# Varying a minibinder against a Paraburkholderia secretion chaperone

Our target was a type III secretion system chaperone from Paraburkholderia.

The target sequence: MDTKAIATQIGIVIGLPQLQLDDRGLALVQIDGCPSLHIEADPDGQCLHLYSIIALNLDSVPHEACLMLLKGNAFGGKTGGASLAFDEPAGEIILCARLEDMVIGADALKNYLEHFAAAAKYWITEYETHARTSARAAAPQNAAAFRRDWQLLAGRV

The starting binder: PEVIRATAEDGTEVVVPIVSSRLRRQAEGARIRARVERRPDGSTVVTLTFTAEDGTQSTYIFLSRP

Folding the sequences together gives this model.
Amino acid sequence: MDTKAIATQIGIVIGLPQLQLDDRGLALVQIDGCPSLHIEADPDGQCLHLYSIIALNLDSVPHEACLMLLKGNAFGGKTGGASLAFDEPAGEIILCARLEDMVIGADALKNYLEHFAAAAKYWITEYETHARTSARAAAPQNAAAFRRDWQLLAGRV
Amino acid sequence: PEVIRATAEDGTEVVVPIVSSRLRRQAEGARIRARVERRPDGSTVVTLTFTAEDGTQSTYIFLSRP
């Protein structure tokens, strides 16, 4: 598989033709109003991993949340065929997928990435709602930790 | 909210959110260079390049739409 060529094709499809993997085989893209997209080549260059952050700064994932995520993974319907996972070293719940060497047209890749982003948006909201409900016995201040105010600089200056 | 601040080559101040622990680690101790490209369709592309002490470079691309 040519992971650099696939990464370039992703860039073309999302309107960023300059996109390329860095020295470590990584790329990070943020499109306004969309979840971030991390792209990572395997060390042997055999596939690309795509992932978006669903929740961050987690010491652990409570039992009920784990069950919710496992139910969400069943049969791929709620994840766009991607997988929900806990990246324990990073303290992050992610939506992740592996792209393998396959013949994909530009329209098919674009459609896949749109579904991936939509699933990520859905699960960001679902996890946030679950965390808020589970925290009813705790102080409400914890819900504000997931907000982003980056739109103040989104190129409109 | 935790952000990365940089000044682009054209003098534009850039502020982007830190959206993952990996991005936070890439930004720690790195030299940060910013490039702002304005497109004919009204969108703006911000490219941050992080250069680590060993010279390794990492890139974060932010696309803003009108």

All structures and binding effects here were computed, and none was tested by experiment.

## 1. I61V

With I61V included, the binder was predicted to track the template, our starting design, closely. On the binder's fifth strand, isoleucine had rested against target L16 and L19. The shorter valine gave up L19 but kept L16 and the backbone hydrogen bonds to target L28 and Q30, apparently enough. We kept the template.

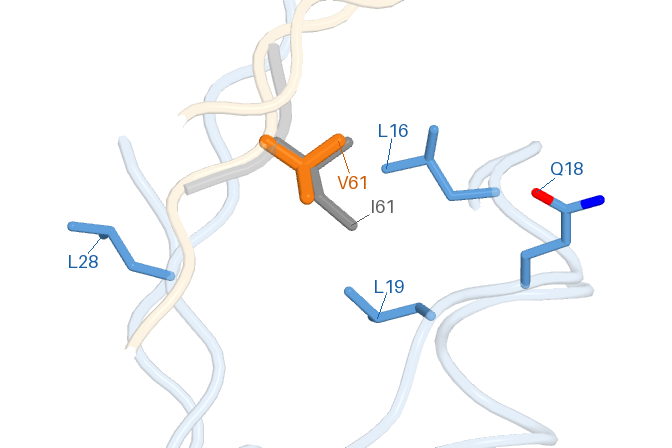
I61V is shown near target L16, Q18, L19 and L28, with the old side chain gray, the new one orange and target residues blue. In every panel, a dashed line is a polar contact in that particular model; the text follows the consensus of the predictions, so the two can differ.

## 2. S21I

Against the template, S21I left predicted binding about the same. In the binder's first helix, serine had hydrogen-bonded to target E92 through both backbone and side chain. Isoleucine kept the backbone bond and leaned on target A90 and E92, so the hydroxyl seemed dispensable.

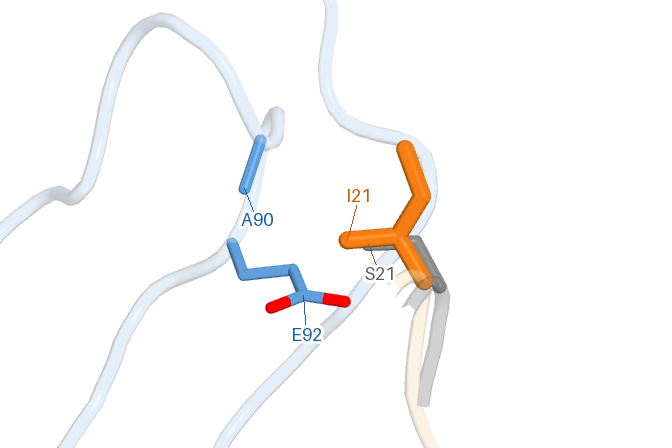
S21I is shown beside target A90 and E92.

## 3. S20N

Once S20N was introduced, the modeled binder held the target far more loosely. Serine, in the loop just before that helix, had nestled against target I53. With asparagine, the binder could not be placed reliably, perhaps because the larger amide did not fit.

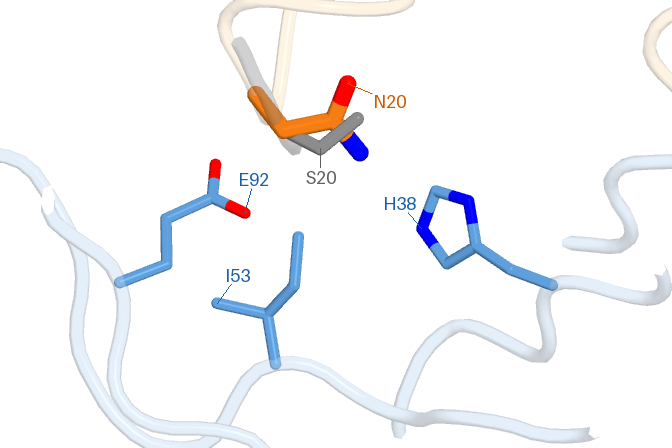
S20N is shown with target H38, I53 and E92.

## 4. S20Y

Swapped into the template, S20Y severely impaired predicted binding. An aromatic ring might suit a hydrophobic neighbor like target I53, yet again no trustworthy arrangement emerged. Both replacements were larger than serine, which suggested that space was tight. Serine stayed.

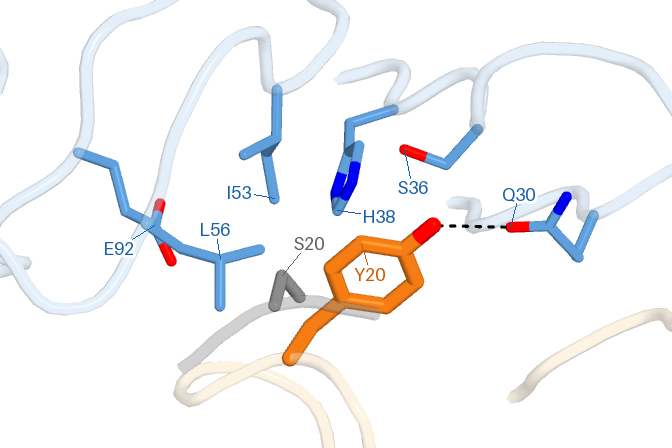
S20Y is shown among target Q30, S36, H38, I53, L56 and E92.

## 5. S21D

Modeling suggested that, upon S21D, the binder retained its affinity. Aspartate lost serine's side-chain bond to target E92, kept the backbone bond and touched target A90, while binder L63 slipped off target L16. Even an acid beside that glutamate was tolerated, though it earned no place in the template.

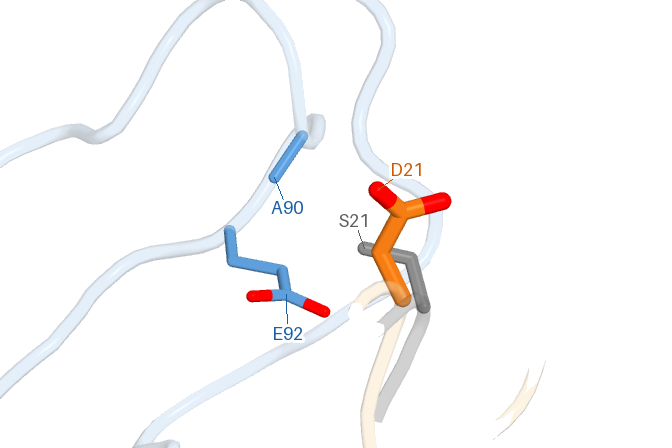
S21D is shown next to target A90 and E92.

## 6. S21R

As long as it carried S21R, the binder was expected to underperform the template. You might have liked a positive charge near target E92, but no salt bridge formed. Arginine kept the backbone bond, touched target A90 and hydrogen-bonded to the backbone of target P89. These contacts did not explain the loss, and we left arginine behind.

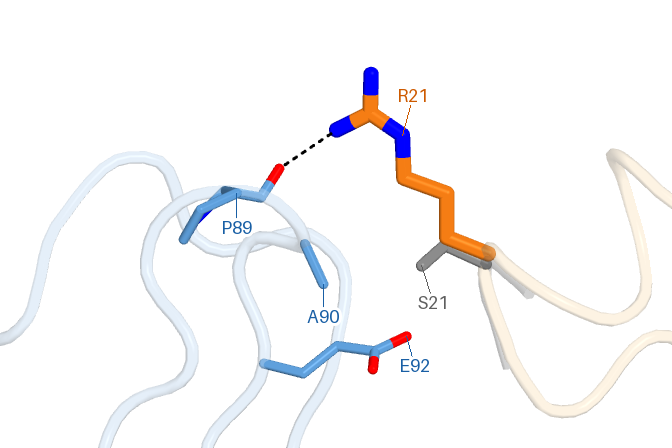
S21R is shown with target P89, A90 and E92.

## 7. P17D

Compared with the template, P17D made no real difference to predicted binding. Neither residue held a steady target contact from this spot on the binder's second strand. Elsewhere, binder Y60 reached target V29 and binder R65 bonded to the backbone of target I14, with no net benefit.

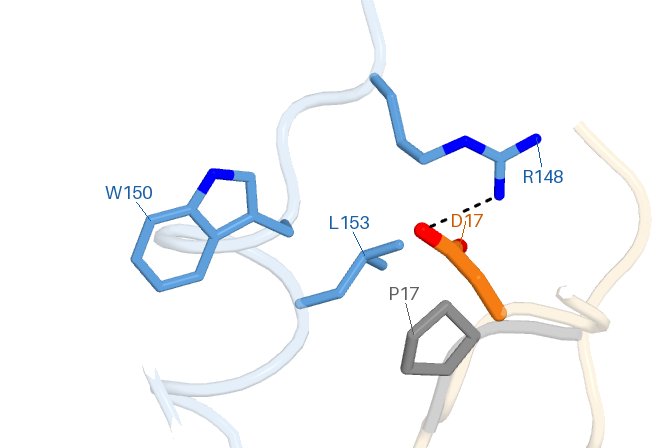
P17D is shown with target R148, W150 and L153.

## 8. R38N

With R38N in place, the modeled binder held the target as before. Neither arginine nor asparagine on the binder's third strand engaged the target consistently, which probably explained why the charge was expendable.

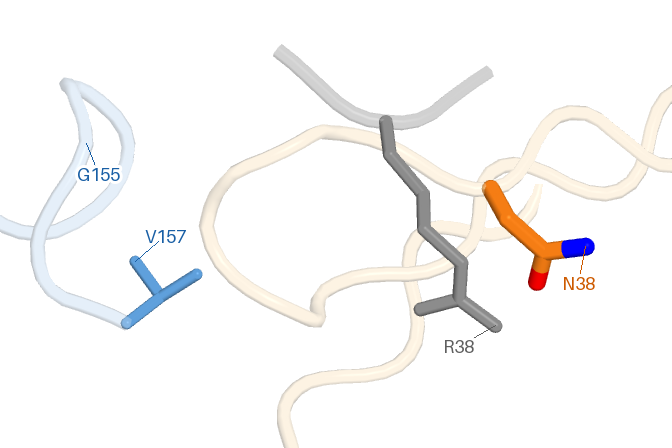
R38N is shown with target G155 and V157.

## 9. E37F

Placed in the template, E37F did not appreciably alter predicted binding. On that same strand, glutamate had only grazed target Q18, and phenylalanine found no lasting partner. A hydrophobic ring presumably offered little without a surface to cover.

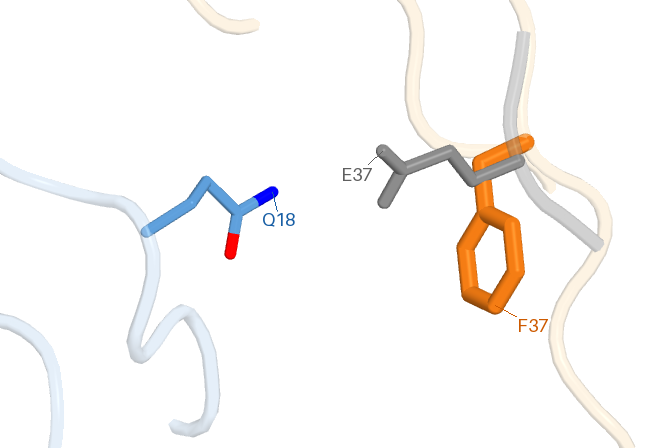
E37F is shown near target Q18.

## 10. E9D

The models indicated that, after E9D, affinity held steady. This substitution shortened an acidic side chain in a binder loop that lay clear of the target both before and after.

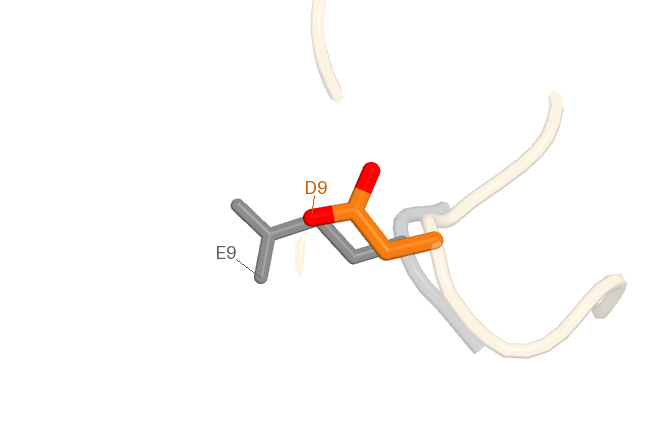
E9D is shown, with no target residue close enough to draw.

## 11. T59N

Carrying T59N, the binder was predicted to stay level with the template. On the fifth strand, threonine and asparagine alike just brushed target D22 and L28, so this polar exchange changed little. Our template was still the starting design.

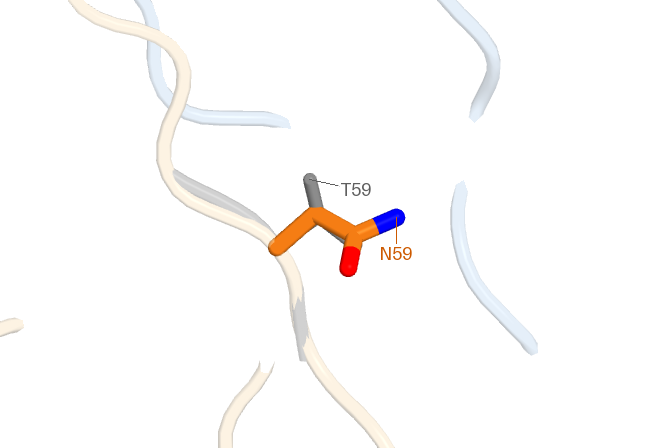
T59N is shown, with no target residue near enough to appear.

## 12. Y60F

Against the template, Y60F was predicted to make a better binder. Tyrosine on the fifth strand had lain against target L28 and Q30, and phenylalanine added V29. Binder V19, S20 and S21 also picked up target Q30, H38 and A90, respectively, although binder L63 lost target L16. Shedding the hydroxyl may have let the ring settle better on a largely nonpolar patch. This variant became the template.

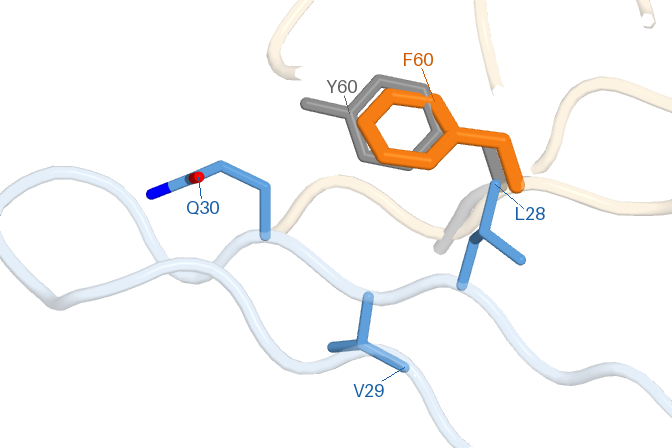
Y60F is shown against target L28, V29 and Q30.

## 13. E53D

Once E53D was added, the modeled binder held on about as tightly as before. Neither acid reached the target steadily from this binder loop. Binder S21 lost its touch on target A90 at no evident cost, and the template stood.

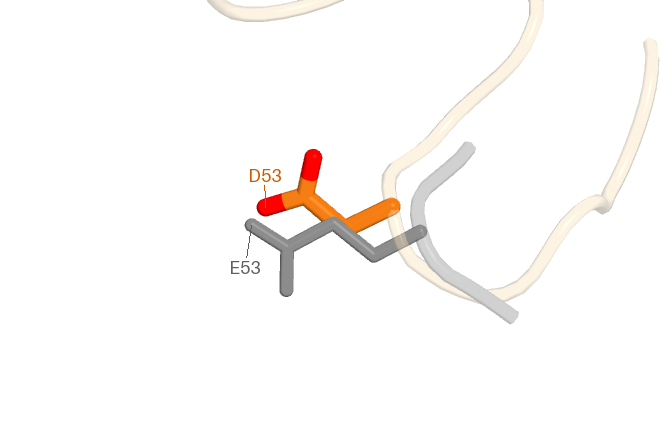
E53D is shown, with no target residue within drawing range.

## 14. Q26D

Swapped into the template, Q26D boosted predicted binding. In the binder's first helix, glutamine had only skimmed target D22, L26 and L28. Aspartate formed a salt bridge with target R24. That charge pairing plausibly outweighed the losses, which included binder S20's contact with target H38 and binder Q57's backbone bond to target D23. Our template now carried Y60F/Q26D.

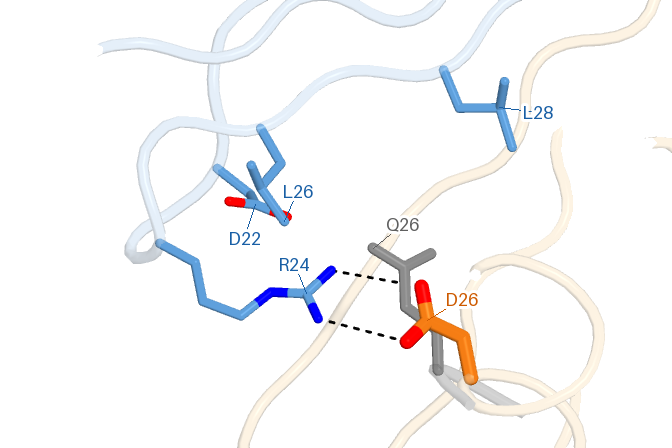
Q26D is shown with target D22, R24, L26 and L28.

## 15. L48V

Modeling suggested that, upon L48V, the binder gained a great deal of affinity. Leucine on the fourth strand had made no steady target contact, whereas valine met target W150. Now look at the binder's second strand: T12 touched target L152, V14 touched target W150, and E13 paired backbones with target L153. Binder I61 did lose target L19.

Why would a smaller side chain help? Valine favors strands, and it may also have left room for the tryptophan, letting the target's C-terminal segment lie along the binder. We carried Y60F/Q26D/L48V forward.

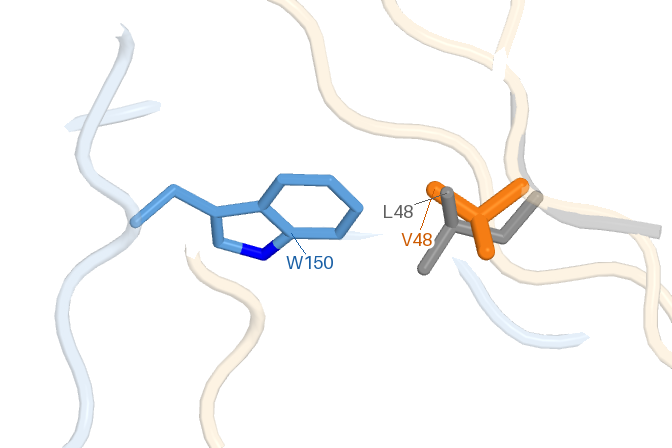
L48V is shown near target W150, with the old binder laid onto the new pose.

## 16. R22E

With R22E included, the binder was expected to fall far short of the template. From the first helix, arginine had touched target L26, hydrogen-bonded to target H38 and Y51, and formed a salt bridge with target E40. Glutamate kept only the Y51 bond, and binder T12, E13 and V14 lost their grip on the target's C-terminal segment. Reversing the charge probably turned attraction to E40 into repulsion, so arginine stayed.

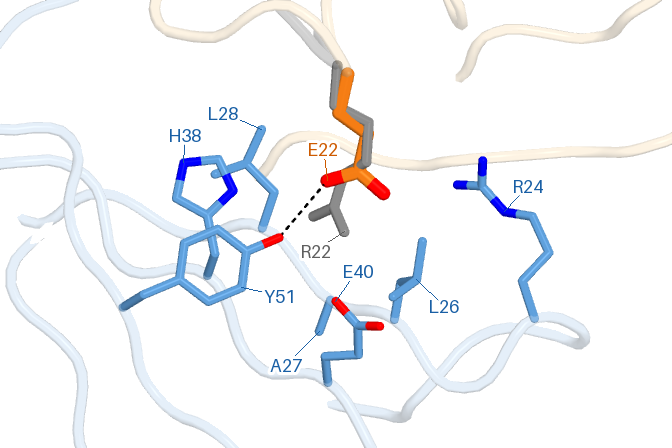
R22E is shown among target R24, L26, A27, L28, H38, E40 and Y51.

## 17. D26Q

Relative to the template, D26Q was predicted to leave a much poorer binder. Restoring neutral glutamine broke the salt bridge to target R24, leaving only glancing contact with it and target L26. The contacts of binder T12, E13 and V14 vanished again. Notice that this loss exceeded the earlier gain from Q26D, hinting that the bridge now also helped sustain the larger interface. We kept aspartate.

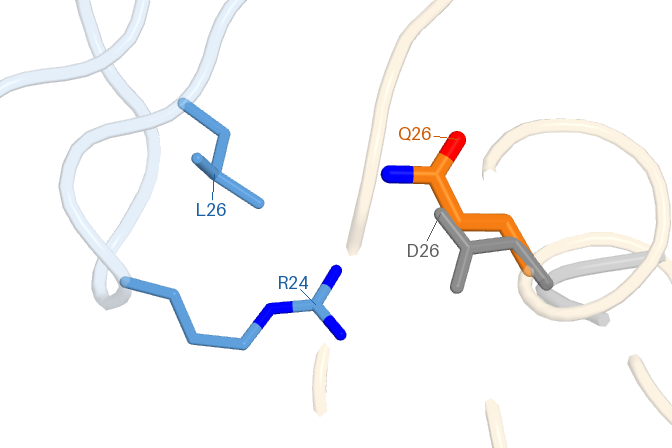
D26Q is shown with target R24 and L26.

## 18. T59V

Once T59V was introduced, the modeled binder held the target more loosely. Valine resembles threonine in shape, and both merely grazed target L28. Farther away, binder T12, P17 and V48 lost target L152, R148 and W150, respectively. The local contacts did not explain this. Since asparagine had been tolerated, albeit on an earlier template, polarity may have mattered. Threonine remained.

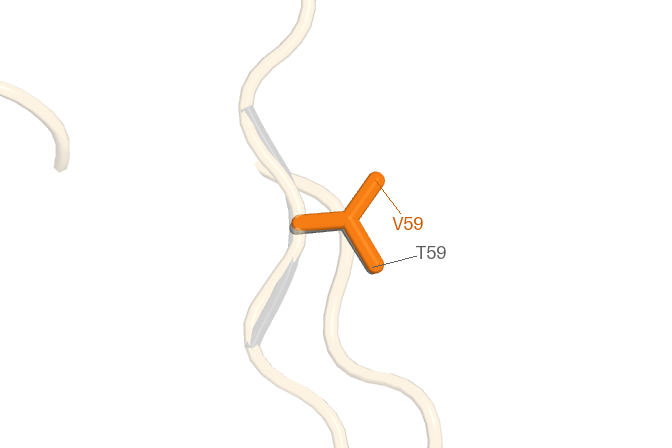
T59V is shown, with no target residue close enough to include.

## 19. I61R

Placed in the template, I61R impaired predicted binding. Arginine preserved the backbone bonds to target L28 and Q30 but lost isoleucine's contact with target L16. Valine had kept that contact and been tolerated, so this position seemed to need a nonpolar side chain. Isoleucine stayed.

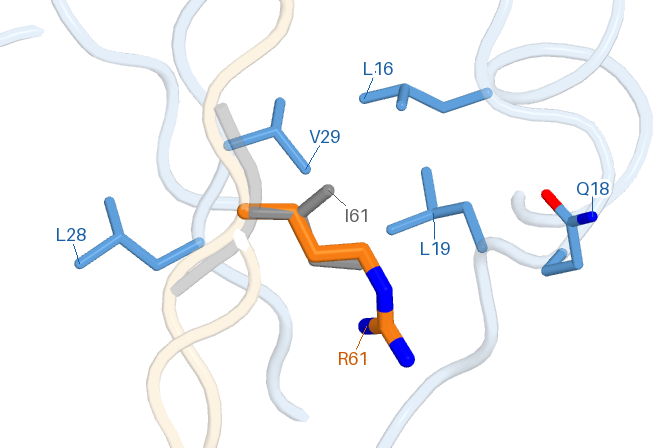
I61R is shown with target L16, Q18, L19, L28 and V29.

## What the predictions favored

The best design carried Y60F/Q26D/L48V. It was predicted to bind far better than the start, with a confidently modeled interface.

Its sequence: PEVIRATAEDGTEVVVPIVSSRLRRDAEGARIRARVERRPDGSTVVTVTFTAEDGTQSTFIFLSRP

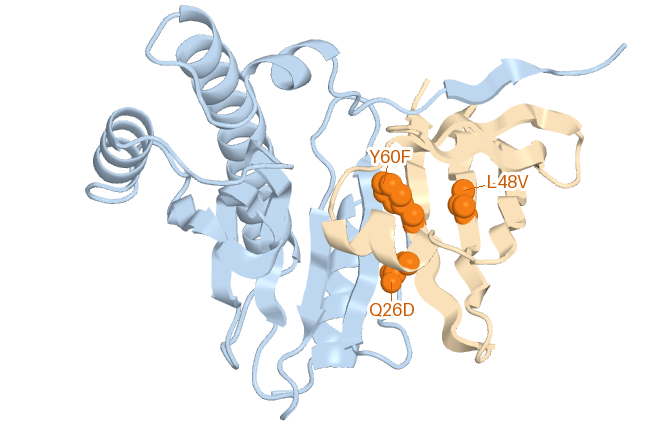
The whole final complex is shown with the target pale blue, the binder pale orange and the side chains that differ from the start as orange spheres.

So what did this target want? The predictions favored strand pairing in two places: binder I61 and L63 along target L28, Q30 and D32, and binder E13 and V15 along target L153 and Q151. Around that frame they favored nonpolar side chains: phenylalanine at binder position 60, isoleucine or valine at 61 against target L16, and a compact valine at 48 against target W150.

They also favored complementary charges, with binder R22 facing target E40 and binder D26 facing target R24, and a small serine at binder position 20. In the binder, the models argued against enlarging that serine, reversing the charge at 22, neutralizing 26, or placing arginine at 21 or 61 or valine at 59. Substitutions that stayed clear of the target offered no predicted gain.